Q: The target is a MarR family transcriptional regulator from Eubacteriales.

Target sequence: MRDYAQLFSQKLTKSSILINNKISHPEIPEEKLKEYGEAAVGVDISQKEMNILVMLREVGKLTMTEVSREIGAKKPNTTRFVDKMIEKNLIRRRYGENRDKRYIYLEMTDFAKSLLETRQKIKLDYLTEQMEKNTTQDDREEILKAFDSIISVLSKFD

Starting minibinder: SVSPWALIILLAQIFQVAHLAQQLAEVRRDGGGDEEEERRLEVELRFARHDASDIIRYIRERS

The predicted pose of the binder on its target:
């Protein structure tokens, strides 16, 4: 007897691996990254720095304690990490509205926002171009057939 | 005009968000003893949501 729960789980996992490698983190040719490289001249963004920028984009602001927890570092190393990001014009310090002199928070600069937007635009332009160039009409029909199968099964739930 | 591949990319990214969210829920339900895996999944899920939002914006700008 076929274990459909196991078979579906296996296909979901394999699909997730392919999506991660081909869509989330595509290998974009250096020539396509030229616009990003020109905007980011002299700015090298580490994985930890990127994690902080994405978190800031989601939540708007972070305290030093929150950054310390996210990067897994004690206060002196967190301060040095933050200072490096400020030197790169990726983030800036702000003081809290409650006028607590100990309350400092961090937020993204417009420069960092622009870099992230440029990077994502280039990625998506590249991905759509690659899919258009490297797929055949048969590939497109196979995808439509897969959706037809899903629709057919779902239509039985009335 | 919107490339049909942008729609497929969005679907794939939404699937990835859901899959990562499920993995995170499973790690948390199992007692949270693997704090490193939980943190890794939280970061990956944040990236995946960020990417999905950007794809939606990309499509809107071209429609």
């Amino acid at each position: 007897m076929r274990d459909y729960a196991q078979l579906f789980s296996q296909k979901l996992t394999k699909s997730s691996i392919l999506i991660n490698n081909k869509i989330s983190h595509p290998e974009i040719p250096e020539e396509k990254l030229k616009e990003y490289g020109e905007a980011a001249v002299g700015v090298d963004i580490s994985q930890k720095e990127m994690n902080i920028l994405v978190m800031l984009r989601e939540v708007g602001k972070l305290t030093m304690t929150e950054v310390s927890r996210e990067i897994g570092a004690k206060k002196p190393n967190t301060t040095r990490f933050v200072d490096k990001m400020i030197e790169k014009n990726l983030i800036r310090r702000r003081y809290g509205e409650n006028r607590d002199k100990r309350y400092i928070y961090l937020e993204m600069t417009d420069f960092a926002k622009s870099l992230l937007e440029t990077r994502q635009k280039i990625k998506l332009d590249y991905l759509t171009e690659q899919m258009e160039k490297n797929t055949t009409q048969d590939d497109r029909e196979e995808i439509l057939k897969a959706f037809d199968s899903i629709i057919s099964v779902l239509s039985k739930f009335d | 005009s919107v490339s049909p591949w942008a729609l497929i990319i969005l679907l794939a990214q939404i699937f990835q968000v859901a899959h990562l969210a499920q993995q995170l829920a499973e790690v948390r339900r199992d007692g949270g003893g693997d704090e490193e895996e939980e943190r890794r999944l939280e970061v990956e899920l944040r990236f995946a949501r960020h990417d999905a939002s950007d794809i939606i914006r990309y499509i809107r700008e071209r429609s």

A: All structures and outcomes here are predicted, not measured.

Q: How does the binder fare with Phe15Ile, Gln16Lys, Val43Asn and Asp51Ser?

A: The calculation disfavors this candidate against the starting design, our reference. Phe15 covers target Leu12, Ser15, Ser16 and Ile19, whereas isoleucine reaches only Ile19. Lys16 trades a hydrogen bond to target Ser16 for bonds to Asn20 and Ser24. Asn43 loosens contact with target Asn51, and Ser51 gives up links to target Gln120 and Lys123. Any of these could contribute.

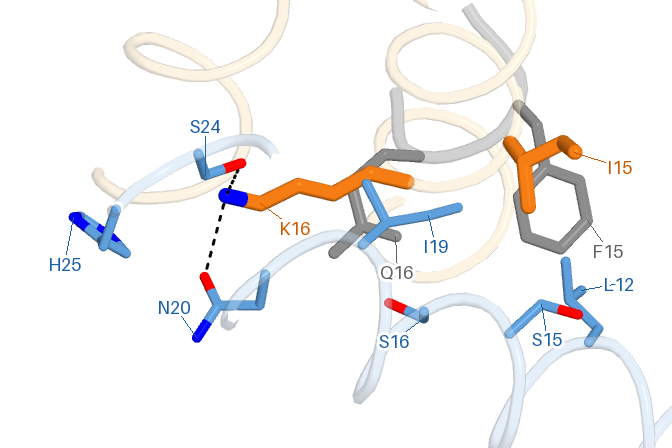
Gln16Lys and Phe15Ile near target Ser16, Ile19, Asn20 and Ser24, with old side chains gray, new ones orange and target residues blue. Throughout, dashed lines are the polar contacts of just the one model drawn; the text goes by what most predictions agree on, which may be fewer bonds.

Q: What about Leu11Asp?

A: The predicted effect is strongly negative, with no reliable placement of the binder. Leu11, in the first helix, rests against target Phe147. A carboxylate there would probably shed water without gaining a polar partner.

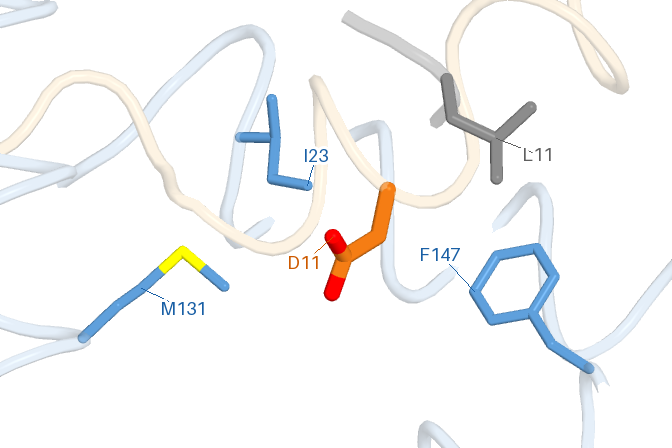
Leu11Asp overlaid on the reference pose, near target Phe147.

Q: And His50Asp, in the second helix?

A: It is heavily disfavored. Like histidine, aspartate touches target Val54, and it adds a salt bridge to target Arg57. Yet binder Trp5 and Ile8 lose contacts elsewhere, so the local charge pairing does not explain the result.

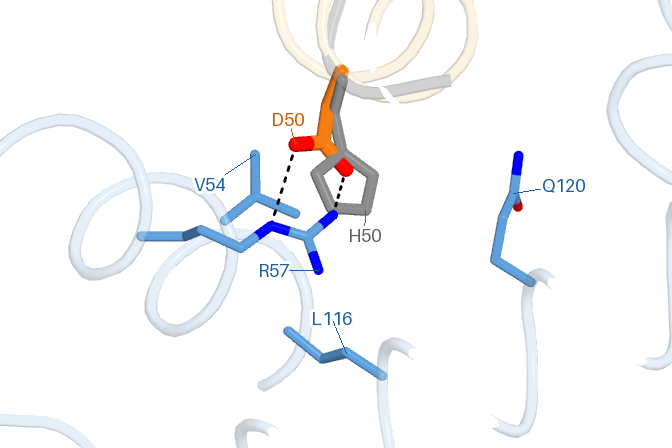
His50Asp beside target Val54 and Arg57.

Q: What happens with Trp5Phe and Arg46Asp?

A: The calculation strongly disfavors them and finds no dependable pose. Trp5 nestles among target Thr128, Met131, Thr135, Arg140 and Ile143 and hydrogen-bonds to Glu132, which phenylalanine's ring cannot do. Arg46 pairs with target Glu58 and Glu70, which might repel aspartate. Neither edit is isolated.

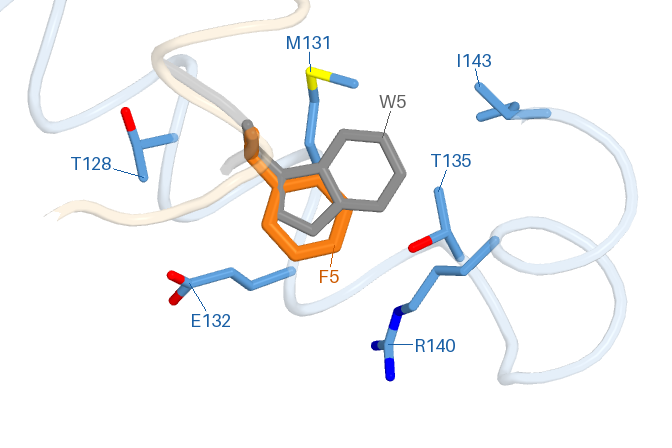
Trp5Phe among target Thr128, Met131, Glu132 and Ile143.

Q: How about Ala12Ser with Gln13Asp?

A: The effect is sharply negative, and the modelled pose is uncertain. Ala12 lies against target Ile19, which may dislike a hydroxyl neighbor. Gln13 hydrogen-bonds to target Ser24, perhaps beyond the shorter aspartate's reach.

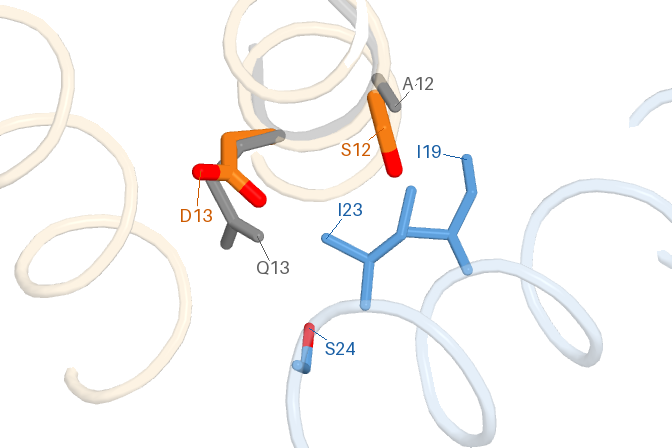
Ala12Ser and Gln13Asp overlaid on the reference pose, near target Ile19 and Ser24.

Q: What does Tyr58Trp do?

A: The predicted effect is neutral, so Tyr58 stays. Tryptophan retains tyrosine's contact with target Leu124 and hydrogen bond to Asp125. It spreads onto target Lys121 and Thr128, but binder Trp5 loses Thr128, possibly offsetting the gain.

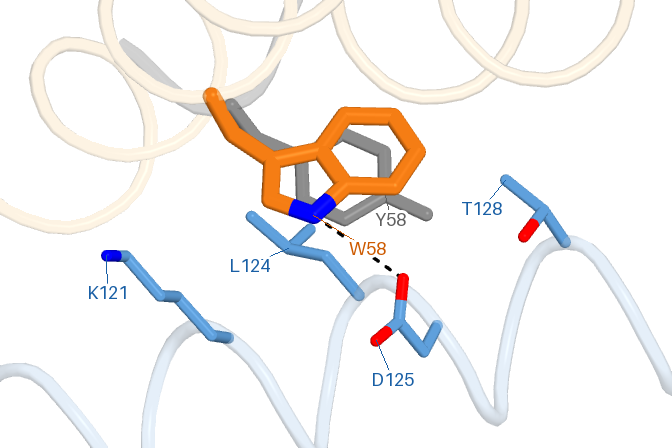
Tyr58Trp against target Lys121, Leu124, Asp125 and Thr128.

Q: And Arg46Glu?

A: The calculation is indifferent, and the reference stands. Arginine lies across target Val54 and Met55 and forms salt bridges to Glu58 and Glu70; glutamate only grazes Met55. Those bridges therefore appear dispensable here.

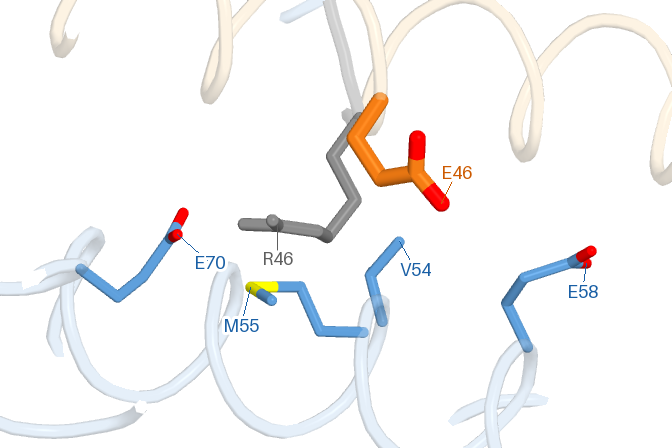
Arg46Glu near target Val54, Met55, Glu58 and Glu70.

Q: What of Phe15Leu, Arg39Leu, Asp51Glu and Ser63Gln?

A: Little changes in the prediction, and none is kept. Leu15 still reaches target Leu12 and Ile19, though no longer the serines, and Glu51 preserves the links to target Gln120 and Lys123. Binder position 39 stays peripheral and position 63 makes no lasting contact.

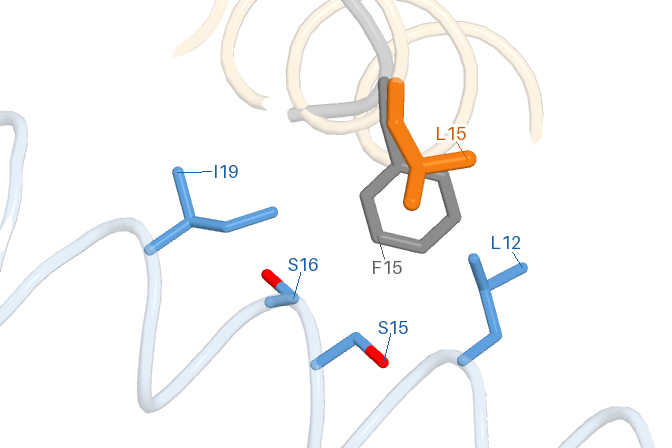
Phe15Leu facing target Leu12, Ser15, Ser16 and Ile19.

Q: How do Arg40Gln and Phe47Leu fare?

A: They are favored and enter the reference. Gln40 hydrogen-bonds to target Gln47, where arginine had no stable partner. Leu47 keeps phenylalanine's contacts with target Met50 and Val54 while exchanging Asn51 for Gln47. Binder Val43 also reaches target Gln47, and Arg46 bonds to target Asn51, suggesting a better-seated helix, though the credit cannot be divided.

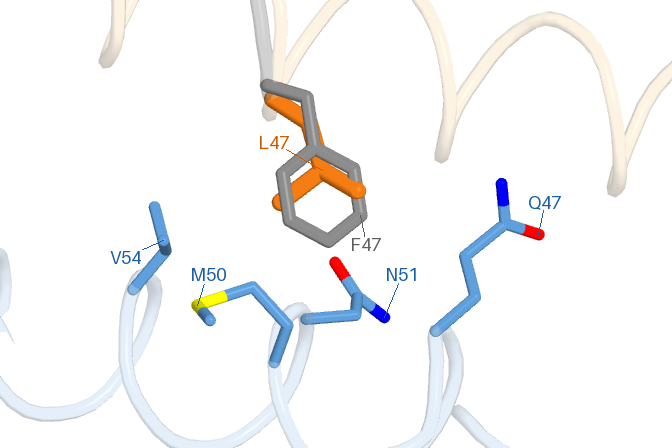
Phe47Leu among target Gln47, Met50, Asn51 and Val54.

Q: What about Arg46Tyr and Leu47Asn?

A: The predicted effect is strongly negative. Tyr46 touches target Val54 and Glu58 but drops arginine's links to Asn51 and Glu70. Asn47 bonds to target Asn51 while abandoning Gln47, Met50 and Val54. Since position 46 tolerated glutamate earlier, losing leucine's hydrophobic contact is the likelier cause.

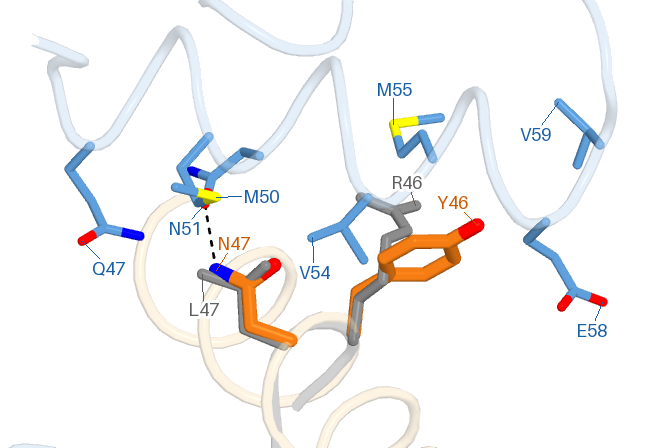
Arg46Tyr and Leu47Asn near target Met50, Asn51, Val54 and Glu58.

Q: And Ser3Ala, Ile9Val, Gln13Glu and Phe15Ser?

A: This candidate is heavily disfavored. Val9 keeps target Leu127 but loses Ile23, Thr128 and Met131, and Ser15 merely brushes target Ile19. Glu13 retains the bond to target Ser24, while position 3 had little contact to lose. Reduced hydrophobic coverage plausibly explains the decline.

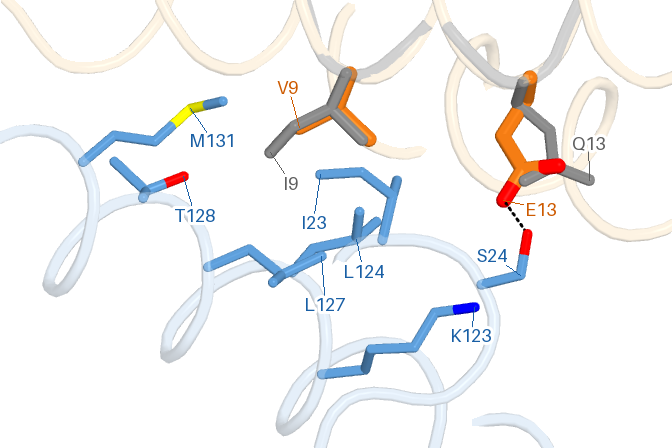
Ile9Val and Gln13Glu near target Ile23, Ser24, Leu127 and Met131.

Q: What does His50Ser do?

A: Its predicted effect is positive, and it joins the reference. Serine keeps the contact with target Val54 and the hydrogen bond to target Arg57 that histidine makes by this stage. Given aspartate's result, a small, uncharged side chain may fit best, though the contacts barely distinguish serine from histidine.

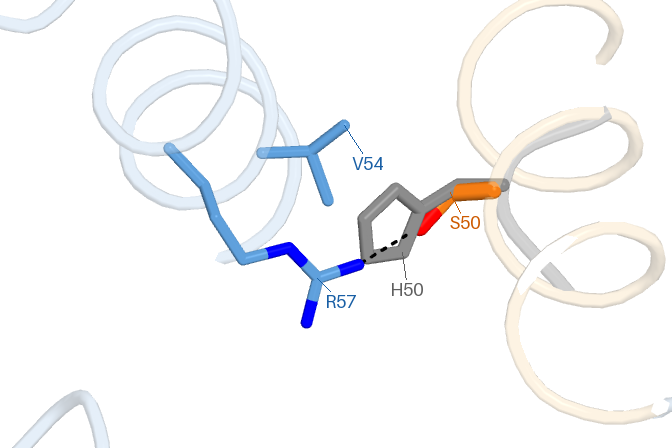
His50Ser beside target Val54 and Arg57.

Q: How about Val43Leu, Glu44Phe, Arg46Phe and Arg57Met?

A: The calculation strongly disfavors them, yielding no trustworthy pose. In the reference, Val43, Glu44 and Arg46 face the target around Gln47 and Asn51, where added hydrophobic bulk might crowd polar groups. Met57 would remove a like-charge encounter with the target's own Arg57, but its separate effect is unknown.

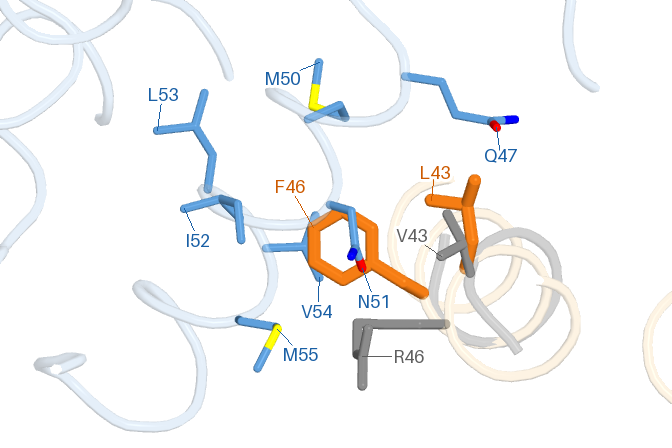
Arg46Phe and Val43Leu overlaid on the reference pose, near target Gln47, Asn51 and Val54.

Q: And Phe15Leu, Val43Ile, Arg46Ala and Ser50Glu?

A: The outcome is markedly negative. Leu15 again loses the target's serines, Ile43 moves from target Gln47 and Asn51 to Glu70, and Ala46 sheds arginine's contacts. Glu50 pairs with target Arg57 but approaches like-charged Glu58, while binder Leu47 loses Met50. This echoes Asp50, without isolating the acid as the cause.

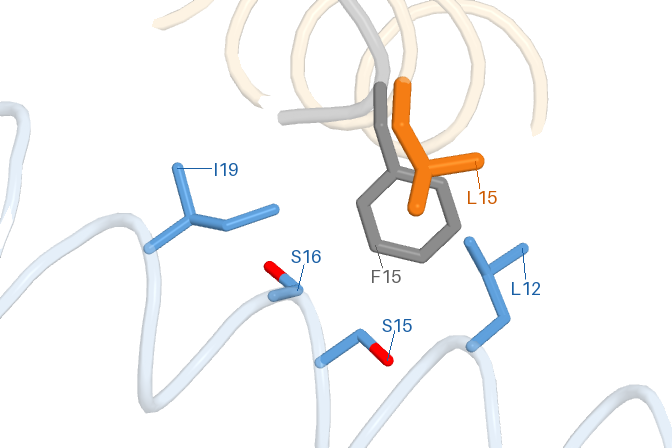
Phe15Leu near target Leu12, Ser16 and Ile19.

Q: What happens with Ala12Met and Asp54Leu?

A: The pair is disfavored. Met12 extends beyond target Ile19 to Ile23 and Met131, but binder Ile9 loses Ile23. Leu54 still touches target Gln120, yet cannot replace aspartate's hydrogen bond to it or salt bridge to target Arg57. The polar losses may outweigh the added packing.

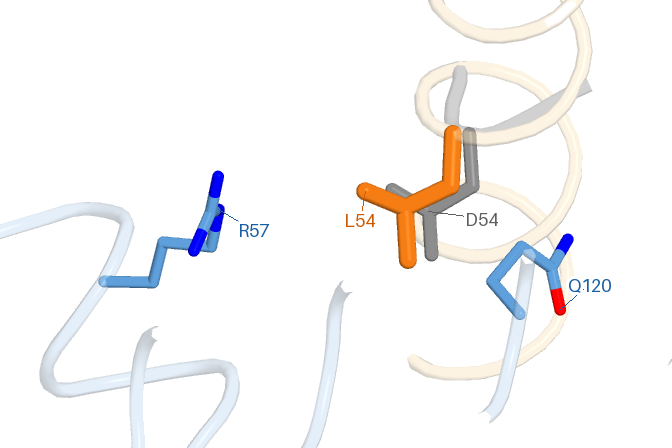
Asp54Leu beside target Arg57 and Gln120.

Q: What of Gln13Ile, Arg46Ser, Leu47Met and Arg62Lys?

A: The predicted effect is strongly negative. Ile13 swaps the bond to target Ser24 for contact with Ile23, and Ser46 only skims target Val54. Met47 touches target Asn51 and Val54 but leaves Gln47 and Met50, while Lys62 preserves the salt bridge to target Asp125. Binder Gln40 and Val43 also lose target Gln47, so loosening there may matter.

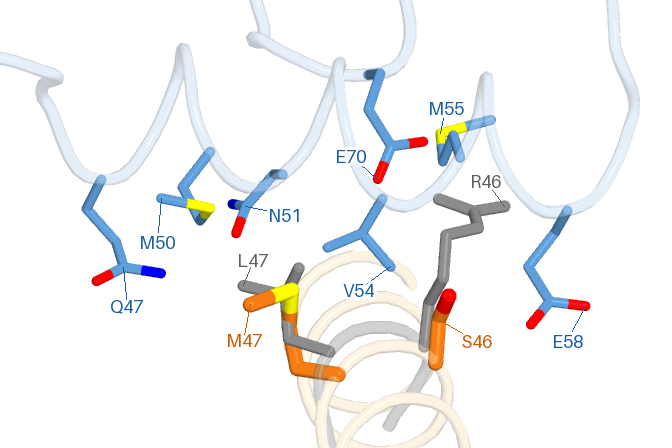
Leu47Met and Arg46Ser near target Gln47, Met50, Asn51 and Val54.

Q: How do Pro4Ile, Leu7Tyr, Leu11Phe and Arg39Lys fare?

A: The calculation favors them, and all are kept. Ile4 reaches target Arg140, where proline made no lasting contact, and Phe11 takes over leucine's place against target Phe147. Position 7 stays off the interface. Lys39 forms a salt bridge and a backbone hydrogen bond with target Glu70, which arginine only brushed. Binder Gln13 loses its bond to target Ser24, and no single edit can be credited.

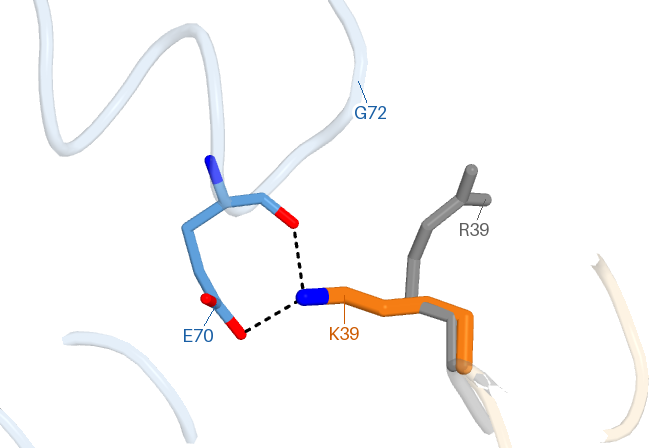
Arg39Lys near target Glu70 and Gly72.

Q: Which design is best overall?

A: This last candidate, which is strongly favored over the start and has a confidently predicted interface. It carries Pro4Ile, Leu7Tyr, Leu11Phe, Arg39Lys, Arg40Gln, Phe47Leu and His50Ser.

Final sequence: SVSIWAYIILFAQIFQVAHLAQQLAEVRRDGGGDEEEEKQLEVELRLARSDASDIIRYIRERS

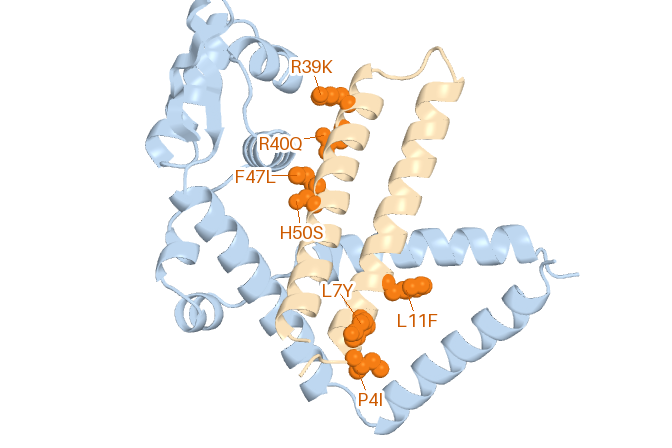
The final complex, with the target pale blue, the binder pale orange and changed side chains as orange spheres.

Q: What does this target want from a binder?

A: On the first helix, the predictions favor hydrophobic coverage: Trp5 by target Met131, Ile9 by Ile23 and Leu127, leucine or phenylalanine at 11 by Phe147, and Ala12 and a large nonpolar residue at 15 by Ile19.

On the second, they favor Leu47 against target Met50 and Val54, a small uncharged residue at 50, and a hydrogen-bonding aromatic at 58 by target Leu124 and Asp125. Polar partners complete the face: Lys39 for target Glu70, Gln40 for target Gln47, and acids at 51 and 54 for target Lys123, Gln120 and Arg57. Most of these preferences rest on combined edits.

The predictions argue most directly against aspartate at 11 or 50, and more tentatively against shrinking 9 or 15 or making 47 polar. Extra contacts or salt bridges alone do not ensure better predicted binding.